# A nanobody against MazF

The target is the mRNA interferase MazF from the Rhizobium/Agrobacterium group, a member of a family of RNA-cleaving bacterial toxins.

Target sequence: MKRGDVVTVILSSDLGKPRPAVVVQTDSMTESQLRTLLVCPITSFSSGPSIFRVPVEPTSTNGLKLQSEVMVDKISPASRQRIGDVIGTFDDVTMRRVERSMALALGFAG

Starting nanobody: EVQLVESGGGLVQAGGSLRLSCVASGIDLGLRIIAWYRQPPGNERDWVATIPGDKTYYADSVKGRFTVSRDNAKNTLYLQMNSLEPEDTATYYCWDFKTNIWGQGTLVTVSS

Modelled complex:
Amino acid sequence: MKRGDVVTVILSSDLGKPRPAVVVQTDSMTESQLRTLLVCPITSFSSGPSIFRVPVEPTSTNGLKLQSEVMVDKISPASRQRIGDVIGTFDDVTMRRVERSMALALGFAG
Amino acid sequence: EVQLVESGGGLVQAGGSLRLSCVASGIDLGLRIIAWYRQPPGNERDWVATIPGDKTYYADSVKGRFTVSRDNAKNTLYLQMNSLEPEDTATYYCWDFKTNIWGQGTLVTVSS
């Protein structure tokens, strides 16, 4: 499991529904003793345009089946026990868009 | 290796009830996160319910009508479906969250 992997997660805010999420933390943090990983959940429901949401198309490599958005505004820790299998990986272009959106959300842009 | 086998599907009239079974091998269901999904004809798989430990979560479309239970001695998960409607017509699958393994499915047809 590495940064940019798309995984299935069960987050407490999702009321038990499994959903895709992208791993956004650095790989050295993933290989540490920490019990959680930082993920951004992915939704197929659009709430309208936002710089804190990254639209993504389904591809054969990213494991998504529907037009989706990465929800950068909902970056969350996920327990390792609540992270399922890797279903795909985002390409570098997509990950740069996610990174830029995170920088804006966390106040690093500017 | 993990294997999941669904059974109990069939034809039922609207308003009726049906109980599906999911028998597991290669895992102990007692502490596993397992989910029920369904795939209506010509549509994508839809989430139905998740059993993560001692609390069960349901999709809004089935809440109050469907109940999931577990028999650990038989390593079996059940989906009790009551007040069935034609919109419940689908192939029903159980799914192991940890391994991403699906059963083969069991067909439920609800006639009006």

The site on MazF comprises strand residues Thr8, Val9 and Ile87, and loop residues Ile10, Leu15 to Pro18 and Gln81 to Asp85. Numbering is sequential along each chain, not by an antibody scheme.

Every structure and binding outcome here comes from computation rather than experiment. Each variant changes one binder residue in the parent, the best design so far.

## CDR3 and CDR2 opposite the target's Ile10 and Arg82

Phe97, in CDR3, packs against the target's Thr8, Val9, Ile10, Arg82, Ile83 and Gly84. What does Phe97Met do to binding strength?

Result: Predicted binding strengthens, and this variant becomes the parent. Methionine reaches the same residues, and the binder's Ile33 now rests on Arg82. A flexible chain probably fits here more easily than a rigid ring.

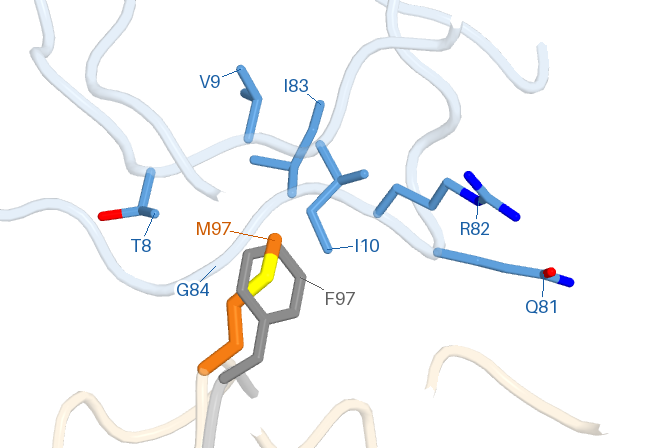
Phe97Met near Thr8, Ile10 and Arg82, with the old side chain gray, the new one orange and target residues blue. Each close-up shows one of several predicted models, with close polar atoms joined by dashes; the text follows the consensus of the predictions, so the two can differ.

Pro52, in CDR2, only grazes the target's Arg82. True or false: with Pro52Ile, the binder no longer binds as well as the parent.

Result: False; it is predicted to bind better, and Ile52 is kept. It reaches the target's Ile10, plausibly adding a useful hydrophobic contact.

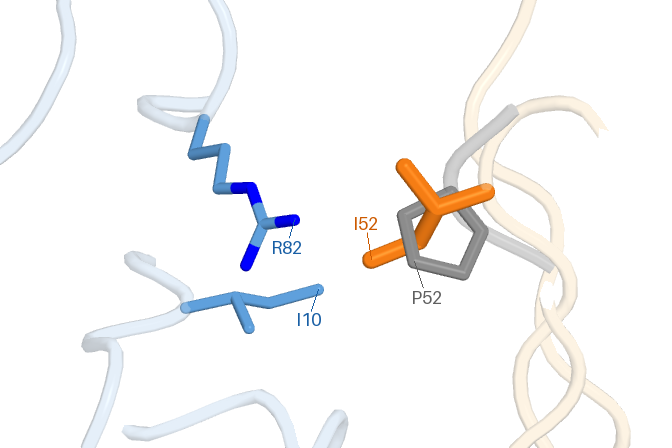
Pro52Ile with the target's Ile10 and Arg82.

Ile52 now lies against the target's Ile10. Is Ile52Asp tolerated without loss of affinity?

Result: Yes, computed affinity even improves, and Asp52 is carried forward. It forms a salt bridge with Arg82. The binder's Tyr57 also hydrogen-bonds to Arg82, and its Lys98 gains a salt bridge and a backbone hydrogen bond with the target's Asp85, while Met97 loses touch with Val9 and Gly84. The new charge pairs seem to outweigh the lost packing.

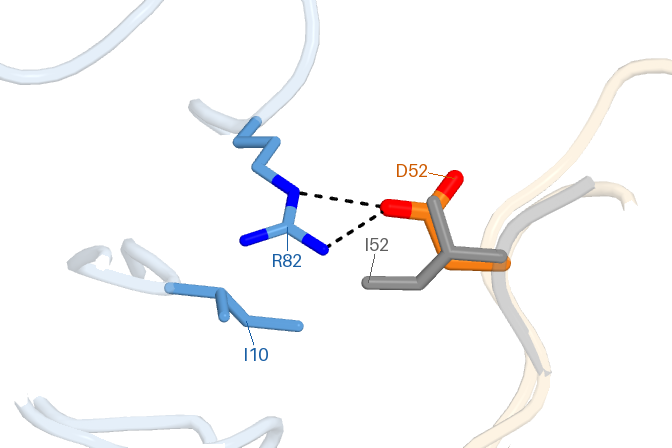
Ile52Asp with the target's Ile10 and Arg82.

Asp52 pairs with the target's Arg82. Which binds more tightly, the Asp52Trp variant or the parent?

Result: The parent does, in the model. Tryptophan leans on Arg82, but the salt bridge and Tyr57's hydrogen bond vanish, and the binder's Lys55 sits near the like-charged arginine. Bulk apparently cannot replace the negative charge.

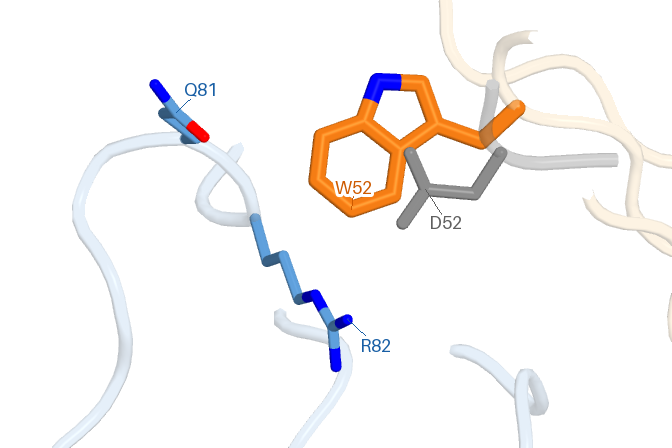
Asp52Trp with the target's Gln81 and Arg82.

## CDR3 along the target's Thr8 and Ile87 strands

Met97 contacts the target's Thr8, Ile10, Arg82 and Ile83. How does Met97His affect binding strength?

Result: Predicted binding weakens, so methionine stays. Histidine keeps those contacts and adds hydrogen bonds to the backbones of Thr8 and Arg82. These may not repay the cost of burying a polar ring.

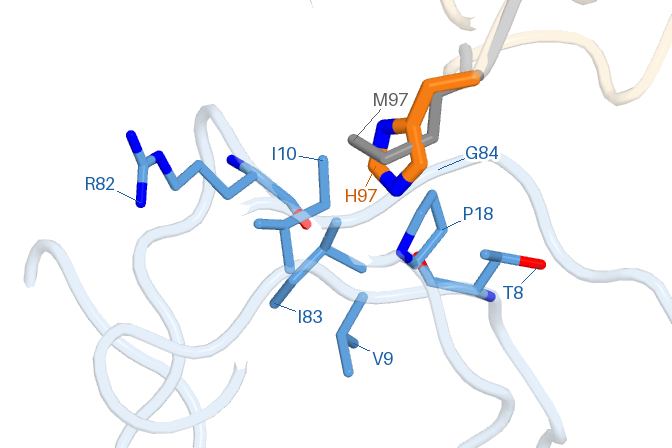
Met97His among the target's Thr8, Ile10, Arg82 and Ile83.

Asn100, in CDR3, rests on the target's Ile87. True or false: Asn100Phe binds less well than the parent.

Result: True, predicted binding is far weaker, and Asn100 remains. Phenylalanine also packs on Ile87, so the contacts do not explain the drop.

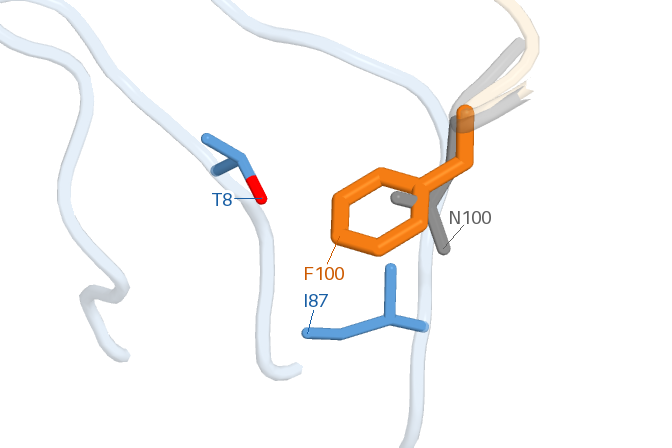
Asn100Phe with the target's Thr8 and Ile87.

Met97 still sits against the target's Thr8, Ile10, Arg82 and Ile83. Can the binder take Met97Leu without losing affinity?

Result: Yes, and modelled affinity rises, making this the new parent. Leucine keeps Thr8, Ile10 and Arg82 and trades Ile83 for Gly84. It probably fills the space as a compact hydrophobic group with less flexibility to lose on binding.

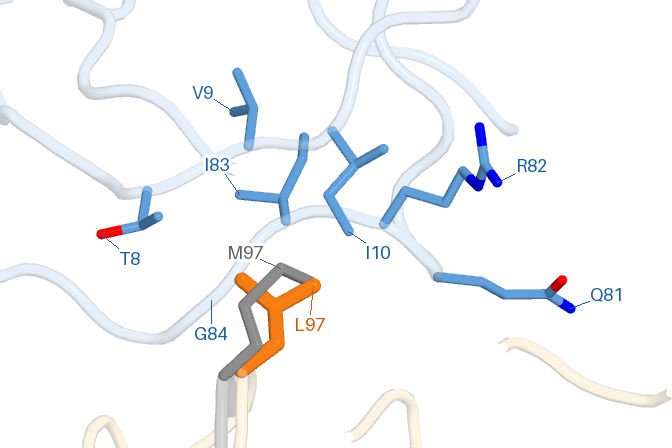
Met97Leu among the target's Thr8, Ile10, Arg82, Ile83 and Gly84.

Leu97 packs on the target's Thr8, Ile10, Arg82 and Gly84. Compare Leu97Pro with the parent: which binds more tightly?

Result: The parent, by a wide predicted margin. The variant yields no reliable bound structure, so its contacts are unknown. Proline is short and restricts the backbone, which could distort CDR3.

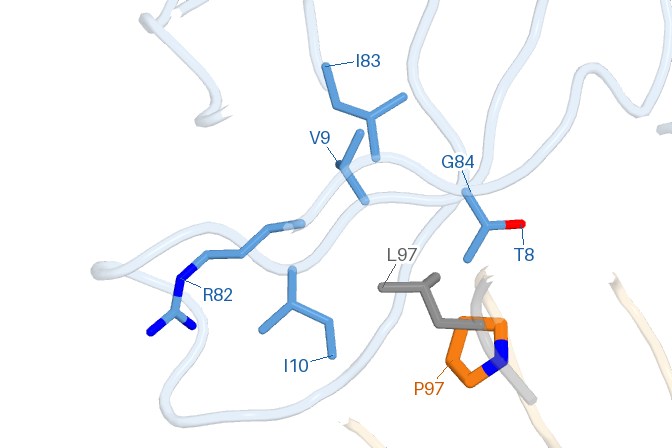
Leu97Pro with the target's Thr8, Ile10, Arg82 and Gly84.

## CDR1 and CDR3 beside the target's Arg82 to Asp85 loop

Ile33, in CDR1, touches the target's Arg82. What is the effect of Ile33Met on binding strength?

Result: Predicted binding falls sharply, and Ile33 stays. Methionine touches Ile10 as well as Arg82, so lost contact is not the explanation. Isoleucine's stiffer, branched shape may support the neighbouring loops better.

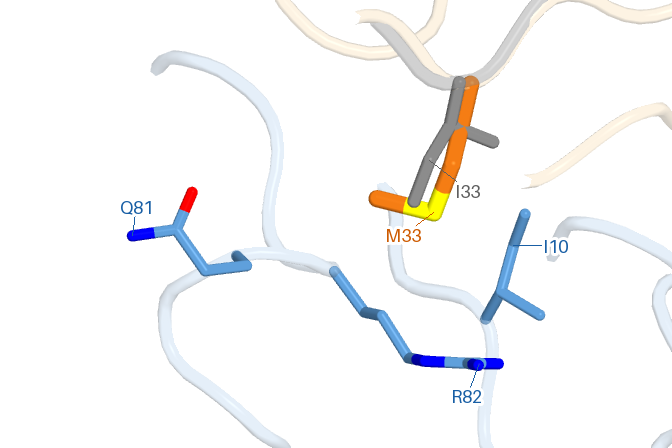
Ile33Met with the target's Ile10, Gln81 and Arg82.

Lys98, in CDR3, holds the target's Asp85 through a salt bridge and a backbone-to-backbone hydrogen bond. True or false: Lys98Leu binds less well than the parent.

Result: True, it is expected to bind much less well, and is set aside. Leucine merely brushes Ile83, Gly84 and Asp85. Both links to Asp85 are gone, which likely accounts for the loss.

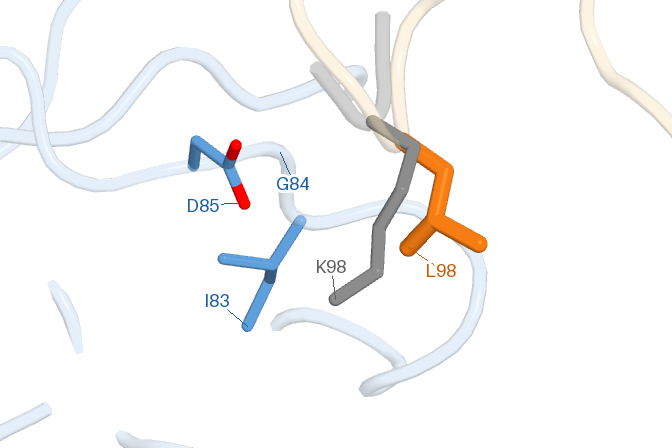
Lys98Leu with the target's Ile83, Gly84 and Asp85.

Leu97 meets the target's Thr8, Ile10, Arg82 and Gly84. Is Leu97Phe, which restores the starting residue, tolerated without loss of affinity?

Result: No, computed affinity drops steeply, and leucine stays. The ring also reaches Val9 and Ile83, but the binder's Ile33 shifts from Arg82 to Ile10. Phenylalanine may crowd the site; touching more residues need not mean fitting better.

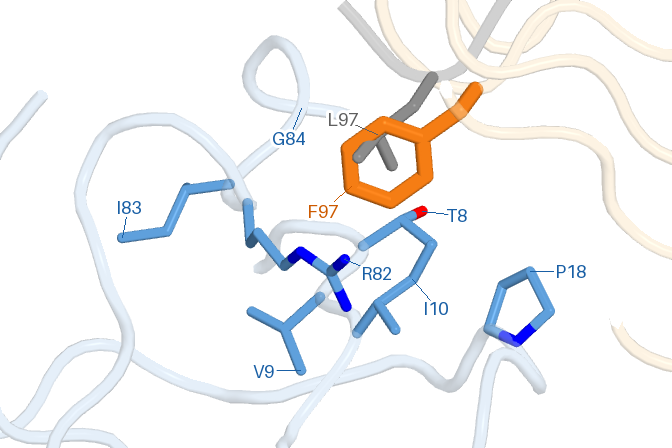
Leu97Phe among the target's Thr8, Val9, Ile10 and Arg82 to Gly84.

Lys98 grips the target's Asp85 by both side chain and backbone. Which binds more tightly, Lys98Ile or the parent?

Result: The parent is predicted to bind far more tightly. Isoleucine preserves the backbone hydrogen bond but cannot form the salt bridge. Together with the leucine variant, this points to the positive charge as what matters.

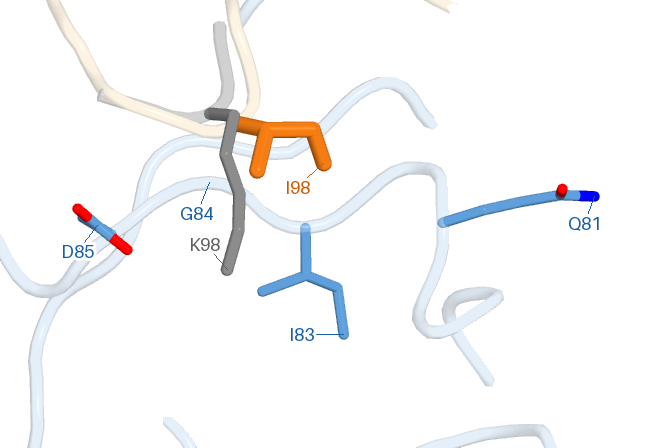
Lys98Ile with the target's Gln81, Ile83, Gly84 and Asp85.

## CDR3 from the target's Asp85 to Thr8

Thr99 makes only glancing contact with the target's Asp85. What does Thr99Ser do to binding strength?

Result: Predicted binding is essentially unaffected, and the parent keeps threonine. Serine skims Asp85 just as lightly, suggesting that the missing methyl group contributes little.

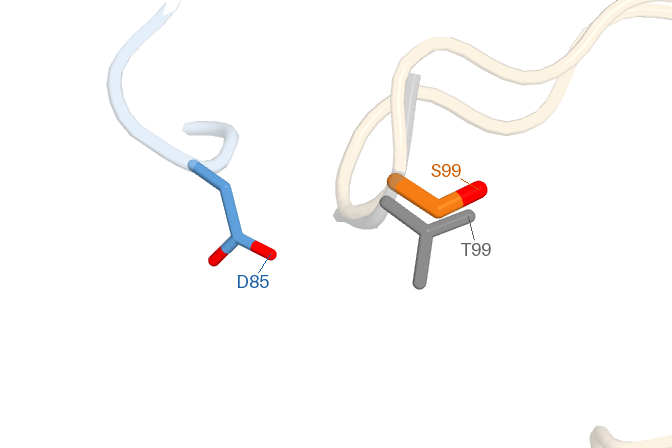
Thr99Ser with the target's Asp85.

Leu97 lies against the target's Thr8, Ile10, Arg82 and Gly84. True or false: with Leu97Ile, the binder falls short of the parent.

Result: True, modelled binding is far weaker, so leucine remains. Isoleucine packs only on Val9 and Ile10. It is the same size as leucine, but branching next to the backbone seems to keep it from Thr8, Arg82 and Gly84.

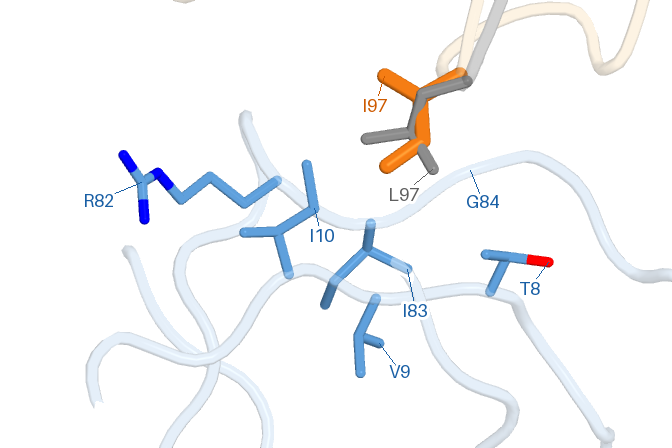
Leu97Ile with the target's Thr8, Val9, Ile10, Arg82 and Gly84.

Asn100 contacts the target's Ile87. Does affinity hold up under Asn100Pro?

Result: No, predicted affinity declines, and asparagine is retained. Proline makes only faint contact with Asp85 and Ile87. Lost packing or a stiffened loop may contribute, though the phenylalanine variant suggests that touching Ile87 is not enough.

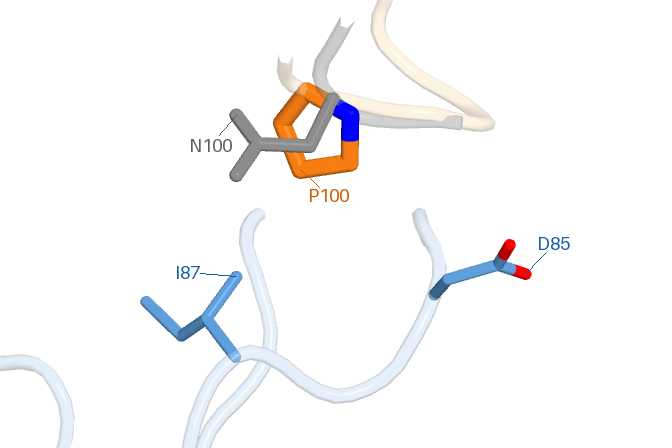
Asn100Pro with the target's Asp85 and Ile87.

Leu97 packs against the target's Thr8, Ile10, Arg82 and Gly84. Between Leu97Gln and the parent, which binds more tightly?

Result: The parent, by a large computed margin. Glutamine makes hydrogen bonds with Thr8 and with the backbone of Arg82 in place of leucine's packing. As with histidine, polar bonds appear to be a poor exchange for a well-fitted hydrophobic side chain.

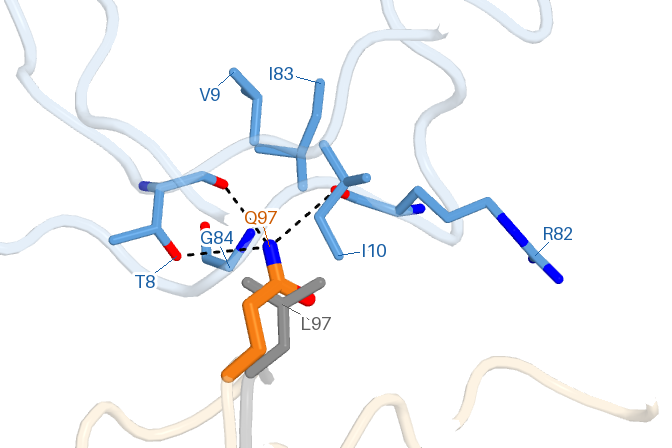
Leu97Gln with the target's Thr8, Ile10, Arg82 and Gly84.

## The whole interface

The best design differs from the start by Pro52Asp and Phe97Leu. It is predicted to bind far better, with a confidently modelled interface.

Final nanobody: EVQLVESGGGLVQAGGSLRLSCVASGIDLGLRIIAWYRQPPGNERDWVATIDGDKTYYADSVKGRFTVSRDNAKNTLYLQMNSLEPEDTATYYCWDLKTNIWGQGTLVTVSS

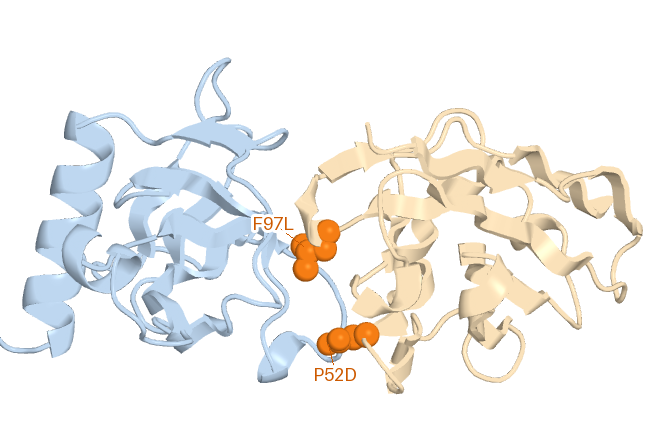
The final complex, with the target pale blue, the binder pale orange and side chains that differ from the start as orange spheres.

What does this target want from a binder? The predictions favor a hydrophobic contact flanked by two charge pairs. Binder position 97 does best with leucine, packed on the target's Thr8, Ile10, Arg82 and Gly84. Position 52 favors a negative side chain, aspartate, facing Arg82, and position 98 a positive one, lysine, facing Asp85. Ile33 against Arg82 and Asn100 against Ile87 are worth keeping, while position 99 accepts threonine or serine.

The remaining contacts come from binder residues that were not varied: Trp47 on the target's Gly16 to Pro18, Thr50 hydrogen-bonded to the Gly16 backbone, Tyr57 on Leu15 and Gly16, and Trp95 on Thr8 and Pro18.

The predictions disfavor aromatic or polar side chains, isoleucine and proline at 97, hydrophobic replacements for either charge, methionine at 33, and phenylalanine or proline at 100.